Nanobody substitutions against small ubiquitin-related modifier

The target is small ubiquitin-related modifier: MSDQEAKPSTEDLGDKKEGEYIKLKVIGQDSSEIHFKVKMTTHLKKLKESYCQRQGVLMNSLRFLFEGQRIADNHTPKELGMEEEDVIEVYQEQTGGHSMI

The starting nanobody, numbered sequentially along its chain, is: EVQLVESGGGLVQPGGSLTLSCAASGFSAINYHTAWYRQAPGKKRELVAGISVKGRAGYADSVKGRFTISRDNAKNSVYLQMNSLRAEDTAVYYCAAHATDALLRGLRNYWGQGTLVTVSS

Predicted structure:
Amino acid sequence: MSDQEAKPSTEDLGDKKEGEYIKLKVIGQDSSEIHFKVKMTTHLKKLKESYCQRQGVLMNSLRFLFEGQRIADNHTPKELGMEEEDVIEVYQEQTGGHSMI
Amino acid sequence: EVQLVESGGGLVQPGGSLTLSCAASGFSAINYHTAWYRQAPGKKRELVAGISVKGRAGYADSVKGRFTISRDNAKNSVYLQMNSLRAEDTAVYYCAAHATDALLRGLRNYWGQGTLVTVSS
Repeated sequence: MSDQEAKPSTEDLGDKKEGEYIKLKVIGQDSSEIHFKVKMTTHLKKLKESYCQRQGVLMNSLRFLFEGQRIADNHTPKELGMEEEDVIEVYQEQTGGHSMI
Repeated sequence: EVQLVESGGGLVQPGGSLTLSCAASGFSAINYHTAWYRQAPGKKRELVAGISVKGRAGYADSVKGRFTISRDNAKNSVYLQMNSLRAEDTAVYYCAAHATDALLRGLRNYWGQGTLVTVSS
């Protein structure tokens, strides 16, 4: 099936059988959504790393929130109660000064 | 048909307050993750605040403590209360709905037209 909808880049993290994965939407950097397929029991660190790599930024430069709560590297979708098509918000990590990085 | 209409933008002095409104039609806003973005001239659009389907809010650090996002289900509307406004808050503010419902399959985000907020003495 073609993924023409929203022209998102979709990455499979921790490739397993499709029945074990959910799709998460990541918003907040520029106008586009990025979608990730993640296993319910996989640490969300990989999602955060892949997103940061796509944006060309350091891992510690962004905050990832689900339902208003910060996503830690060792959280899993299952622990956070995530479901198919849930939304992760991305904010700049406290960068109001003139950073040289 | 799905529409989002922002209102409430305008000219305000530093330290002032504004309330932005985002009226939804063609869907129930309670069923969507709704967010406010802003774009200042020459800058990328940035997420300012979001409110989840369950009513939980997230904020950019630059506005936390000054801005409050809320939803009024009876009016099918989402609001951004902006207090202690600063010159750097000057931007066009956009409301967006991020579809999480299978009925909107094949649809991207819905965006409003934007409302201009100018913070100037």

All structures and outcomes here are computed predictions, and none has been tested by experiment.

Does H33F in the binder send predicted binding up, send it down, or leave it flat? Down. In CDR1, H33 rests against the target's V87 and E89 and hydrogen bonds to E89. Phenylalanine keeps a ring but cannot make that bond, which may be why the variant has no reliable placement. The starting design remains the running best.

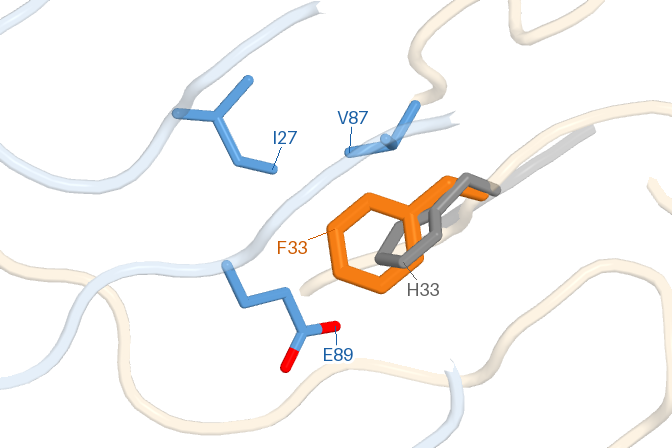
H33F is overlaid on the earlier pose, with the old side chain gray, the new one orange, and target I27, V87 and E89 blue. In every panel, a dashed line is a polar contact in that particular model; the text counts only contacts that most of the models share.

Does A57T render the binder less effective at binding the target? Yes, it is predicted to be less effective. A57 in CDR2 only grazes the target's G68, and with threonine the binding mode is uncertain. So faint a contact does little to explain the loss.

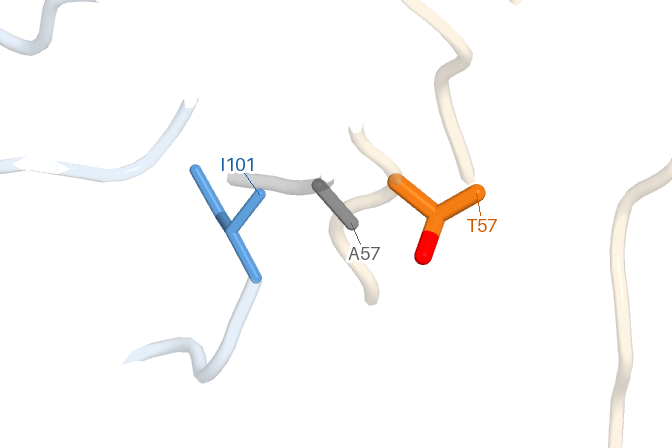
A57T is shown with target I101.

Is it true, as a colleague thinks, that H98Y binds more poorly than the running best? Yes, the prediction agrees. H98 in CDR3 lies against I27 on a target strand. The tyrosine variant finds no convincing fit, perhaps because this contact depends on the size and shape of histidine.

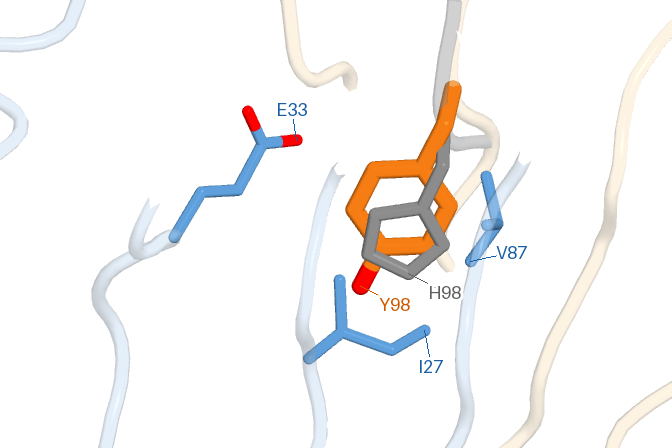
H98Y is overlaid near target I27, E33 and V87.

Could you tell me whether G50H is likely to hurt the interaction? Yes, it is expected to hurt. G50 in CDR2 sits just within reach of the target's E89 and Y91. Histidine adds a ring where there may be no room for a side chain, and the variant is not placed with confidence.

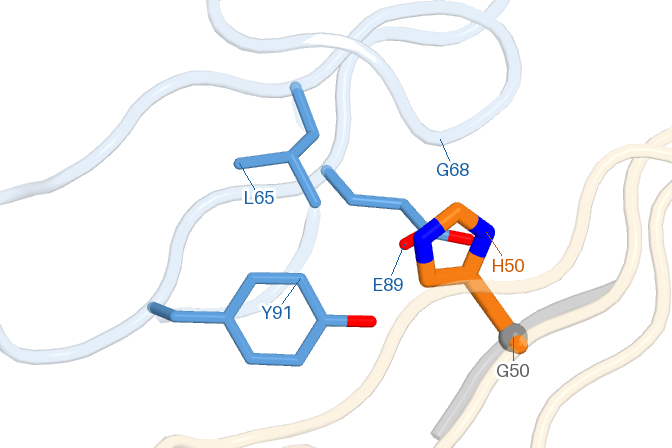
G50H is overlaid near target L65, G68, E89 and Y91.

Can S52T+G58I+G106I be regarded as beneficial for engaging the target? No, the set is predicted to be detrimental. In CDR2, S52 hydrogen bonds to the target's E67 and G58 has a backbone hydrogen bond with its Y91, while G106 in CDR3 has no lasting contact. The variant lacks a clear binding mode. Branched side chains could crowd either bond, but this trial cannot separate the three substitutions.

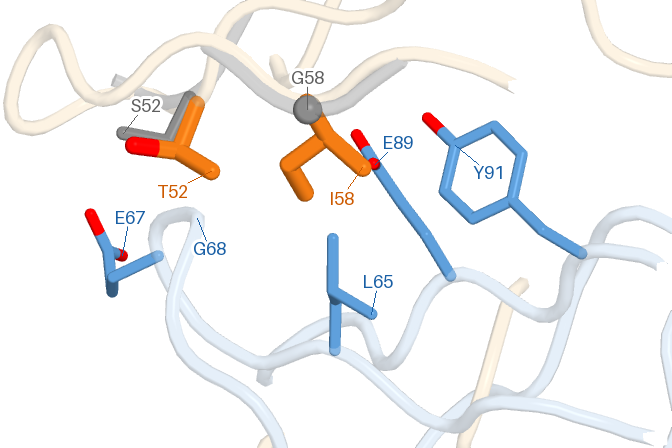
S52T and G58I are overlaid near target L65, E67 and Y91.

Does S52D make the association less stable? Yes, the modelled association is less stable. The hydroxyl of binder S52 can donate a hydrogen bond to the target's E67. Aspartate would instead bring two negative charges together, a plausible reason why no dependable complex emerges.

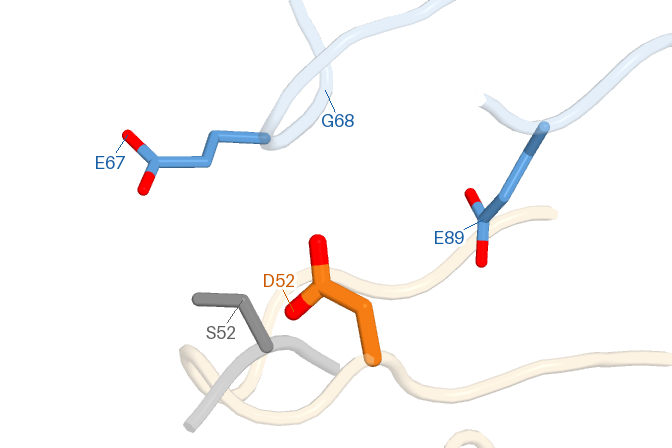
S52D is shown with target E67, G68 and E89.

Up, down or flat: where does G50D+A57S+L107G take predicted binding? Down. Binder G50 lightly touches the target's E89 and Y91, A57 brushes its G68, and L107 in CDR3 makes no consistent contact. The variant's placement is unresolved. Aspartate near E89 could add both crowding and repulsion, though its effect is not isolated.

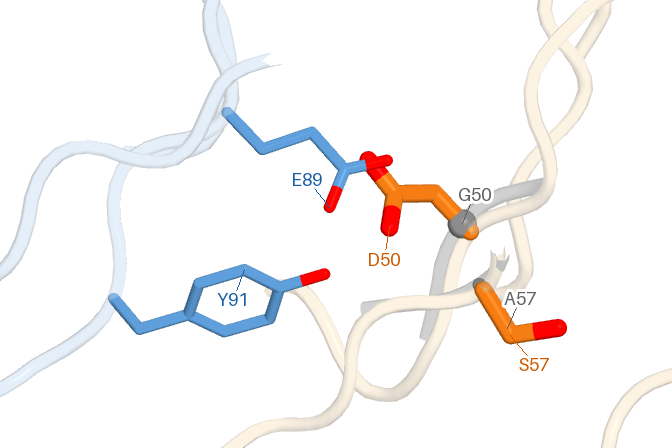
G50D and A57S are overlaid near target E89 and Y91.

Does G58H leave the binder less effective? Yes, according to the prediction. The backbone hydrogen bond between binder G58 and target Y91 suggests a close approach that suits glycine. A histidine ring may obstruct it, and the variant settles into no trustworthy pose.

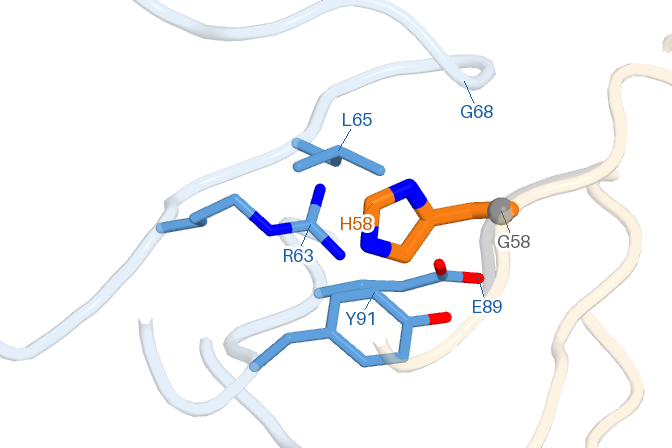
G58H is overlaid near target R63, L65 and Y91.

My colleague suspects that T100N binds more poorly than the running best; do you agree? Yes, computed binding is poorer. T100 in CDR3 only skims the target's K25 and E85, yet asparagine leaves the pose in doubt. These contacts do not explain the result, although threonine's branched shape may help to hold the loop.

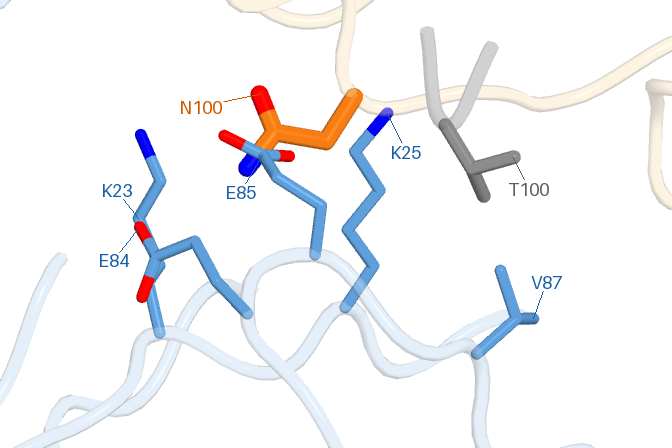
T100N is overlaid near target K25, E84 and E85.

Is H33R+T100L+R108E likely to hurt the interaction? Yes, harm is predicted. The binder gives up the histidine that meets target V87 and E89, loses the threonine near target K25 and E85, and reverses a CDR3 charge that has no regular partner on the target. Arginine could in principle pair with E89, but no credible complex supports that, and the loss cannot be pinned on one substitution.

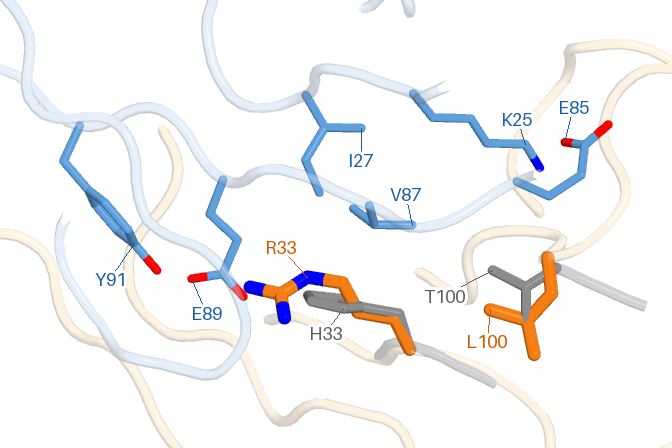
H33R and T100L are overlaid near target K25, E85, V87 and E89.

Can S52K+T100Y+L107N be considered beneficial? No, it is detrimental as modelled. Lysine might seem a good match for the target's E67, but it is far longer than the serine that bonds there. Binder T100 touches the target only lightly and L107 has no stable contact. With three changes and an uncertain pose, the cause stays open.

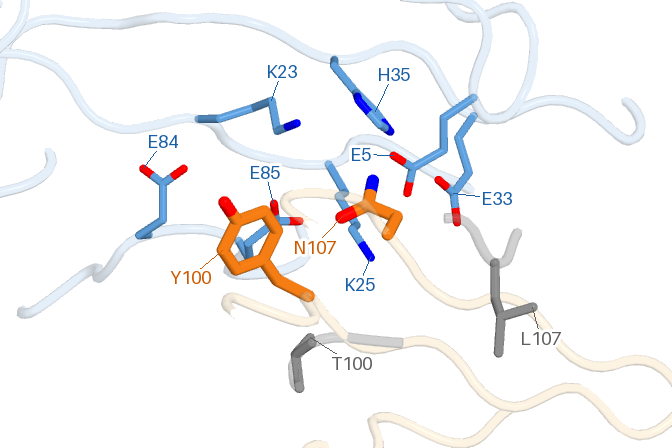
T100Y and L107N are overlaid near target K25, E33 and E85.

Does T100A destabilize the association? Yes, predicted stability falls. Alanine trims the binder side chain beside target K25 and E85, and the complex becomes poorly defined. Since asparagine also loses ground, neither small size nor polarity seems enough to replace threonine.

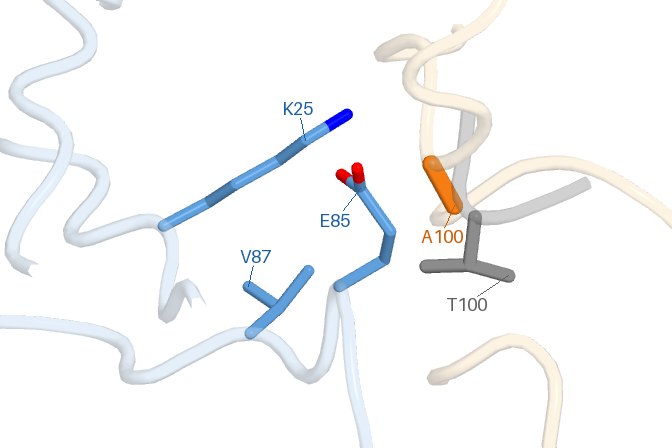
T100A is shown with target K25, E85 and V87.

Is computed binding up, down or flat with G58F? Down. A bulky ring arrives where binder G58 has its backbone hydrogen bond with target Y91, and no firm placement results. Together with the histidine variant and the set containing isoleucine, this suggests that space is limited here, whatever the polarity.

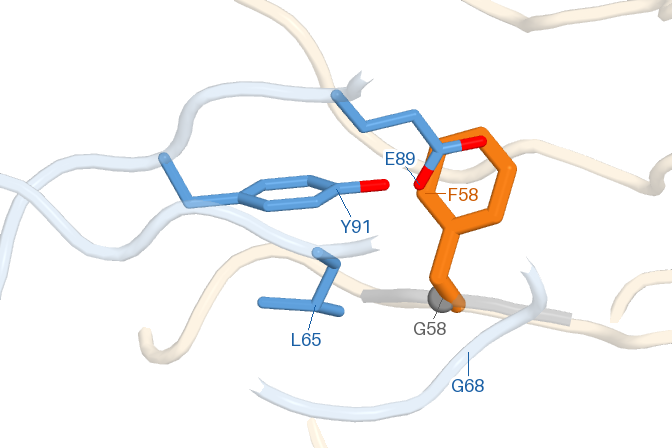
G58F is overlaid near target L65, G68, E89 and Y91.

Does Y59H render the binder less effective? No, it is predicted to be far more effective. This CDR2 position has a backbone hydrogen bond with the target's R63 both before and after. The pose shifts, however, and framework residue L47 of the binder gains a backbone-to-backbone hydrogen bond with target G28. The smaller ring may therefore help indirectly, by changing how the binder sits. Y59H is carried forward in the new running best.

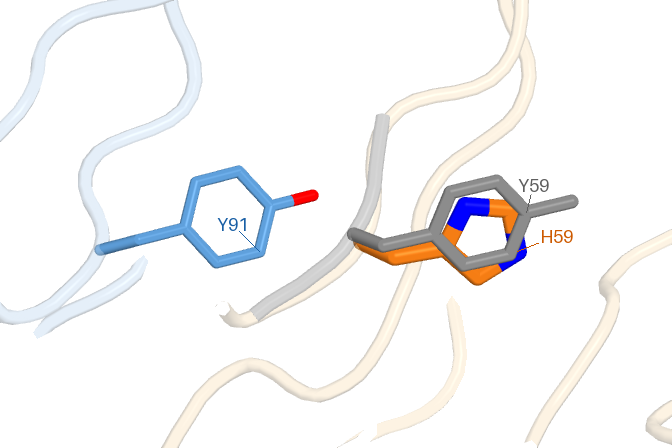
Y59H is shown with target Y91.

Is it true, as my colleague believes, that H33F+T34L+H59Y binds more poorly than the running best? Yes, far more poorly in the prediction, with no assured pose. The set removes the binder's hydrogen bond from H33 to target E89, changes a CDR1 neighbour with no persistent contact, and undoes Y59H beside target R63. H33F is a reasonable suspect because it also loses on its own, but the other two may contribute.

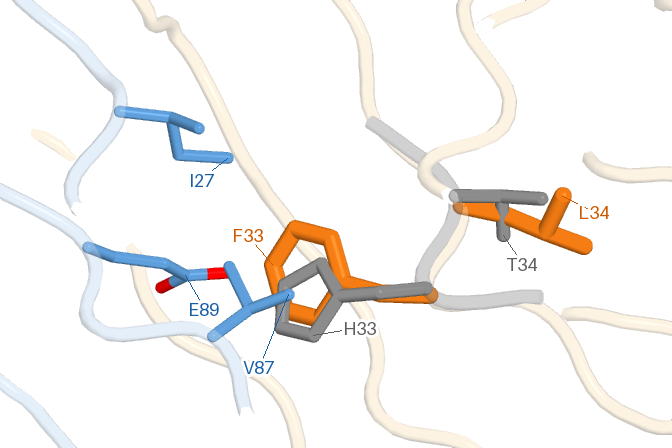
H33F and T34L are overlaid near target I27, V87 and E89.

Would you expect H33F+H59Y+A102R to hurt the interaction? Yes, the predicted loss is large. Again the binder loses its bond to target E89 and returns to tyrosine at 59. A102 in CDR3 grazes the target's E84 and E85, which might welcome arginine, but the complex is too uncertain to show any pairing.

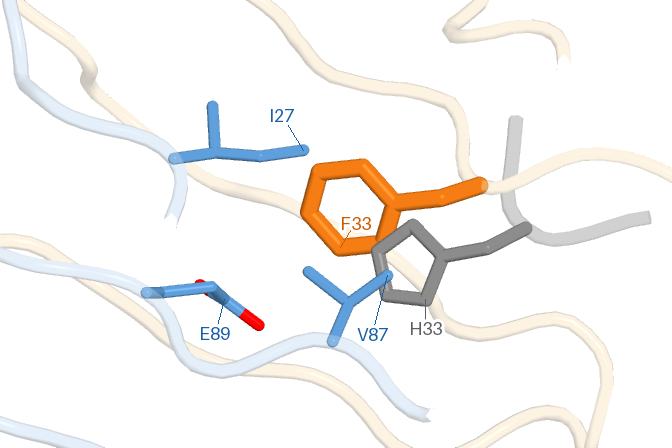
H33F is shown with target I27, V87 and E89.

Does S28T+H33F+H59Y count as beneficial for engagement? No, it is predicted to be strongly detrimental. Binder S28 in CDR1 has no sustained target contact, and the variant cannot be positioned reliably. This trial shares H33F+H59Y with the previous two, which points to that pair, and possibly to the missing bond with target E89.

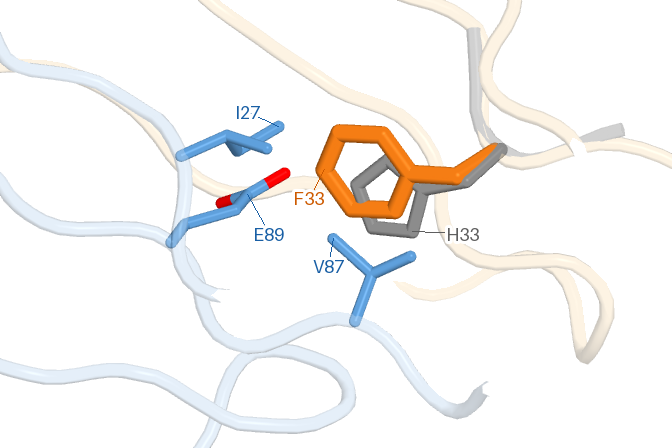
H33F is overlaid near target I27, V87 and E89.

Does T34L+H59Y+A102R make the association less stable? No, the modelled association becomes more stable, and this variant is the new running best. Binder L34, like the threonine before it, has no regular target contact, and Y59 keeps the backbone hydrogen bond with target R63. Binder R102 only brushes target E84, where alanine grazed both E84 and E85.

These contacts do not account for the gain. Leucine may support the binder's fold and arginine may be drawn toward the acidic target loop, but neither is tested alone. Unlike the three preceding variants, this one keeps H33, and it shows that histidine at 59 is not essential.

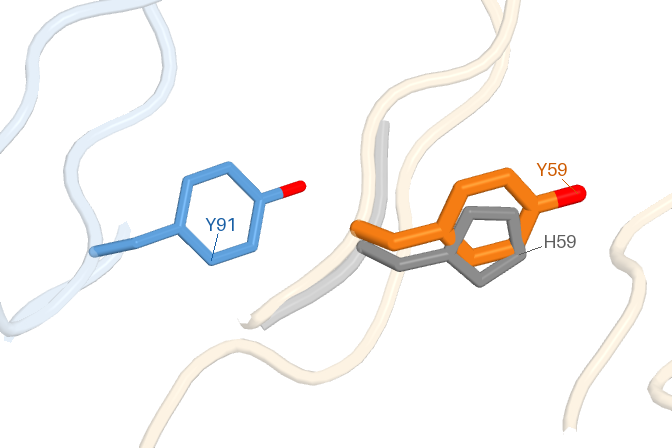
H59Y is shown with target Y91.

Up, down or flat: how does H98V affect predicted binding? Sharply down, so the running best stands. Valine might seem a natural hydrophobic partner for the target's I27, against which binder H98 rests, yet the variant has no convincing pose. With tyrosine also losing, the site appears to favor histidine's particular shape or polarity.

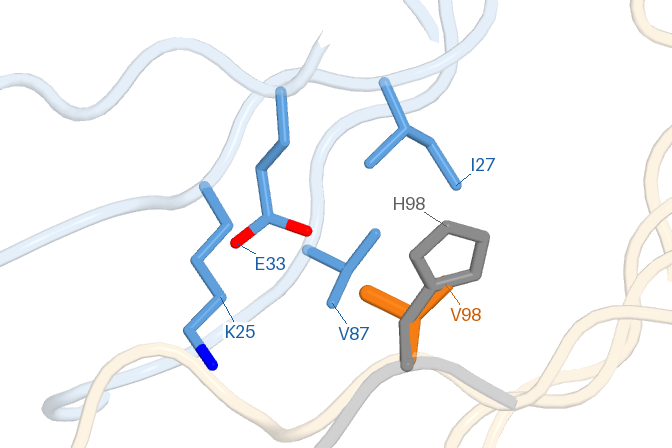
H98V is overlaid near target K25, I27, E33 and V87.

Which design ranks highest overall? It is the starting design with T34L+A102R, position 59 having returned to tyrosine, and it is predicted to bind far better than the start.

Its sequence is: EVQLVESGGGLVQPGGSLTLSCAASGFSAINYHLAWYRQAPGKKRELVAGISVKGRAGYADSVKGRFTISRDNAKNSVYLQMNSLRAEDTAVYYCAAHATDRLLRGLRNYWGQGTLVTVSS

Its interface is modelled with moderate confidence and uses more of the binder's framework than the start does. Y37 and L47 lie against target G28, with L47 also bonding to its backbone. R45 hydrogen bonds to target D30 and S31, and W111 rests on S31.

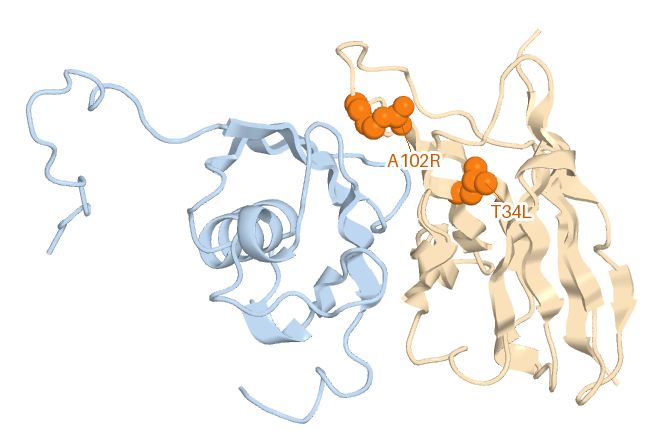
The whole final complex shows the target in pale blue and the binder in pale orange, with the T34L and A102R side chains as orange spheres.

What does this target want from a binder? Along the target's strands, the predictions favor histidine at binder position 33 to meet V87 and hydrogen bond to E89, and histidine at 98 against I27. In CDR2 they favor a small hydroxyl at 52 for target E67, glycine at 50 and 58 close to target Y91, and alanine at 57. Position 59 keeps its backbone bond with either tyrosine or histidine. Threonine is preferred at 100, and leucine at 34 with arginine at 102 is favored as a pair.

The best design also retains a salt bridge from D61 to target R63 and hydrogen bonds from A99 and N109 to target K25 and E33, though no trial varies these positions. The predictions argue against bulk at 50 or 58, an acidic side chain facing E67, and the tested replacements for H33, H98 and T100, even where a new charge or hydrophobic group looks complementary.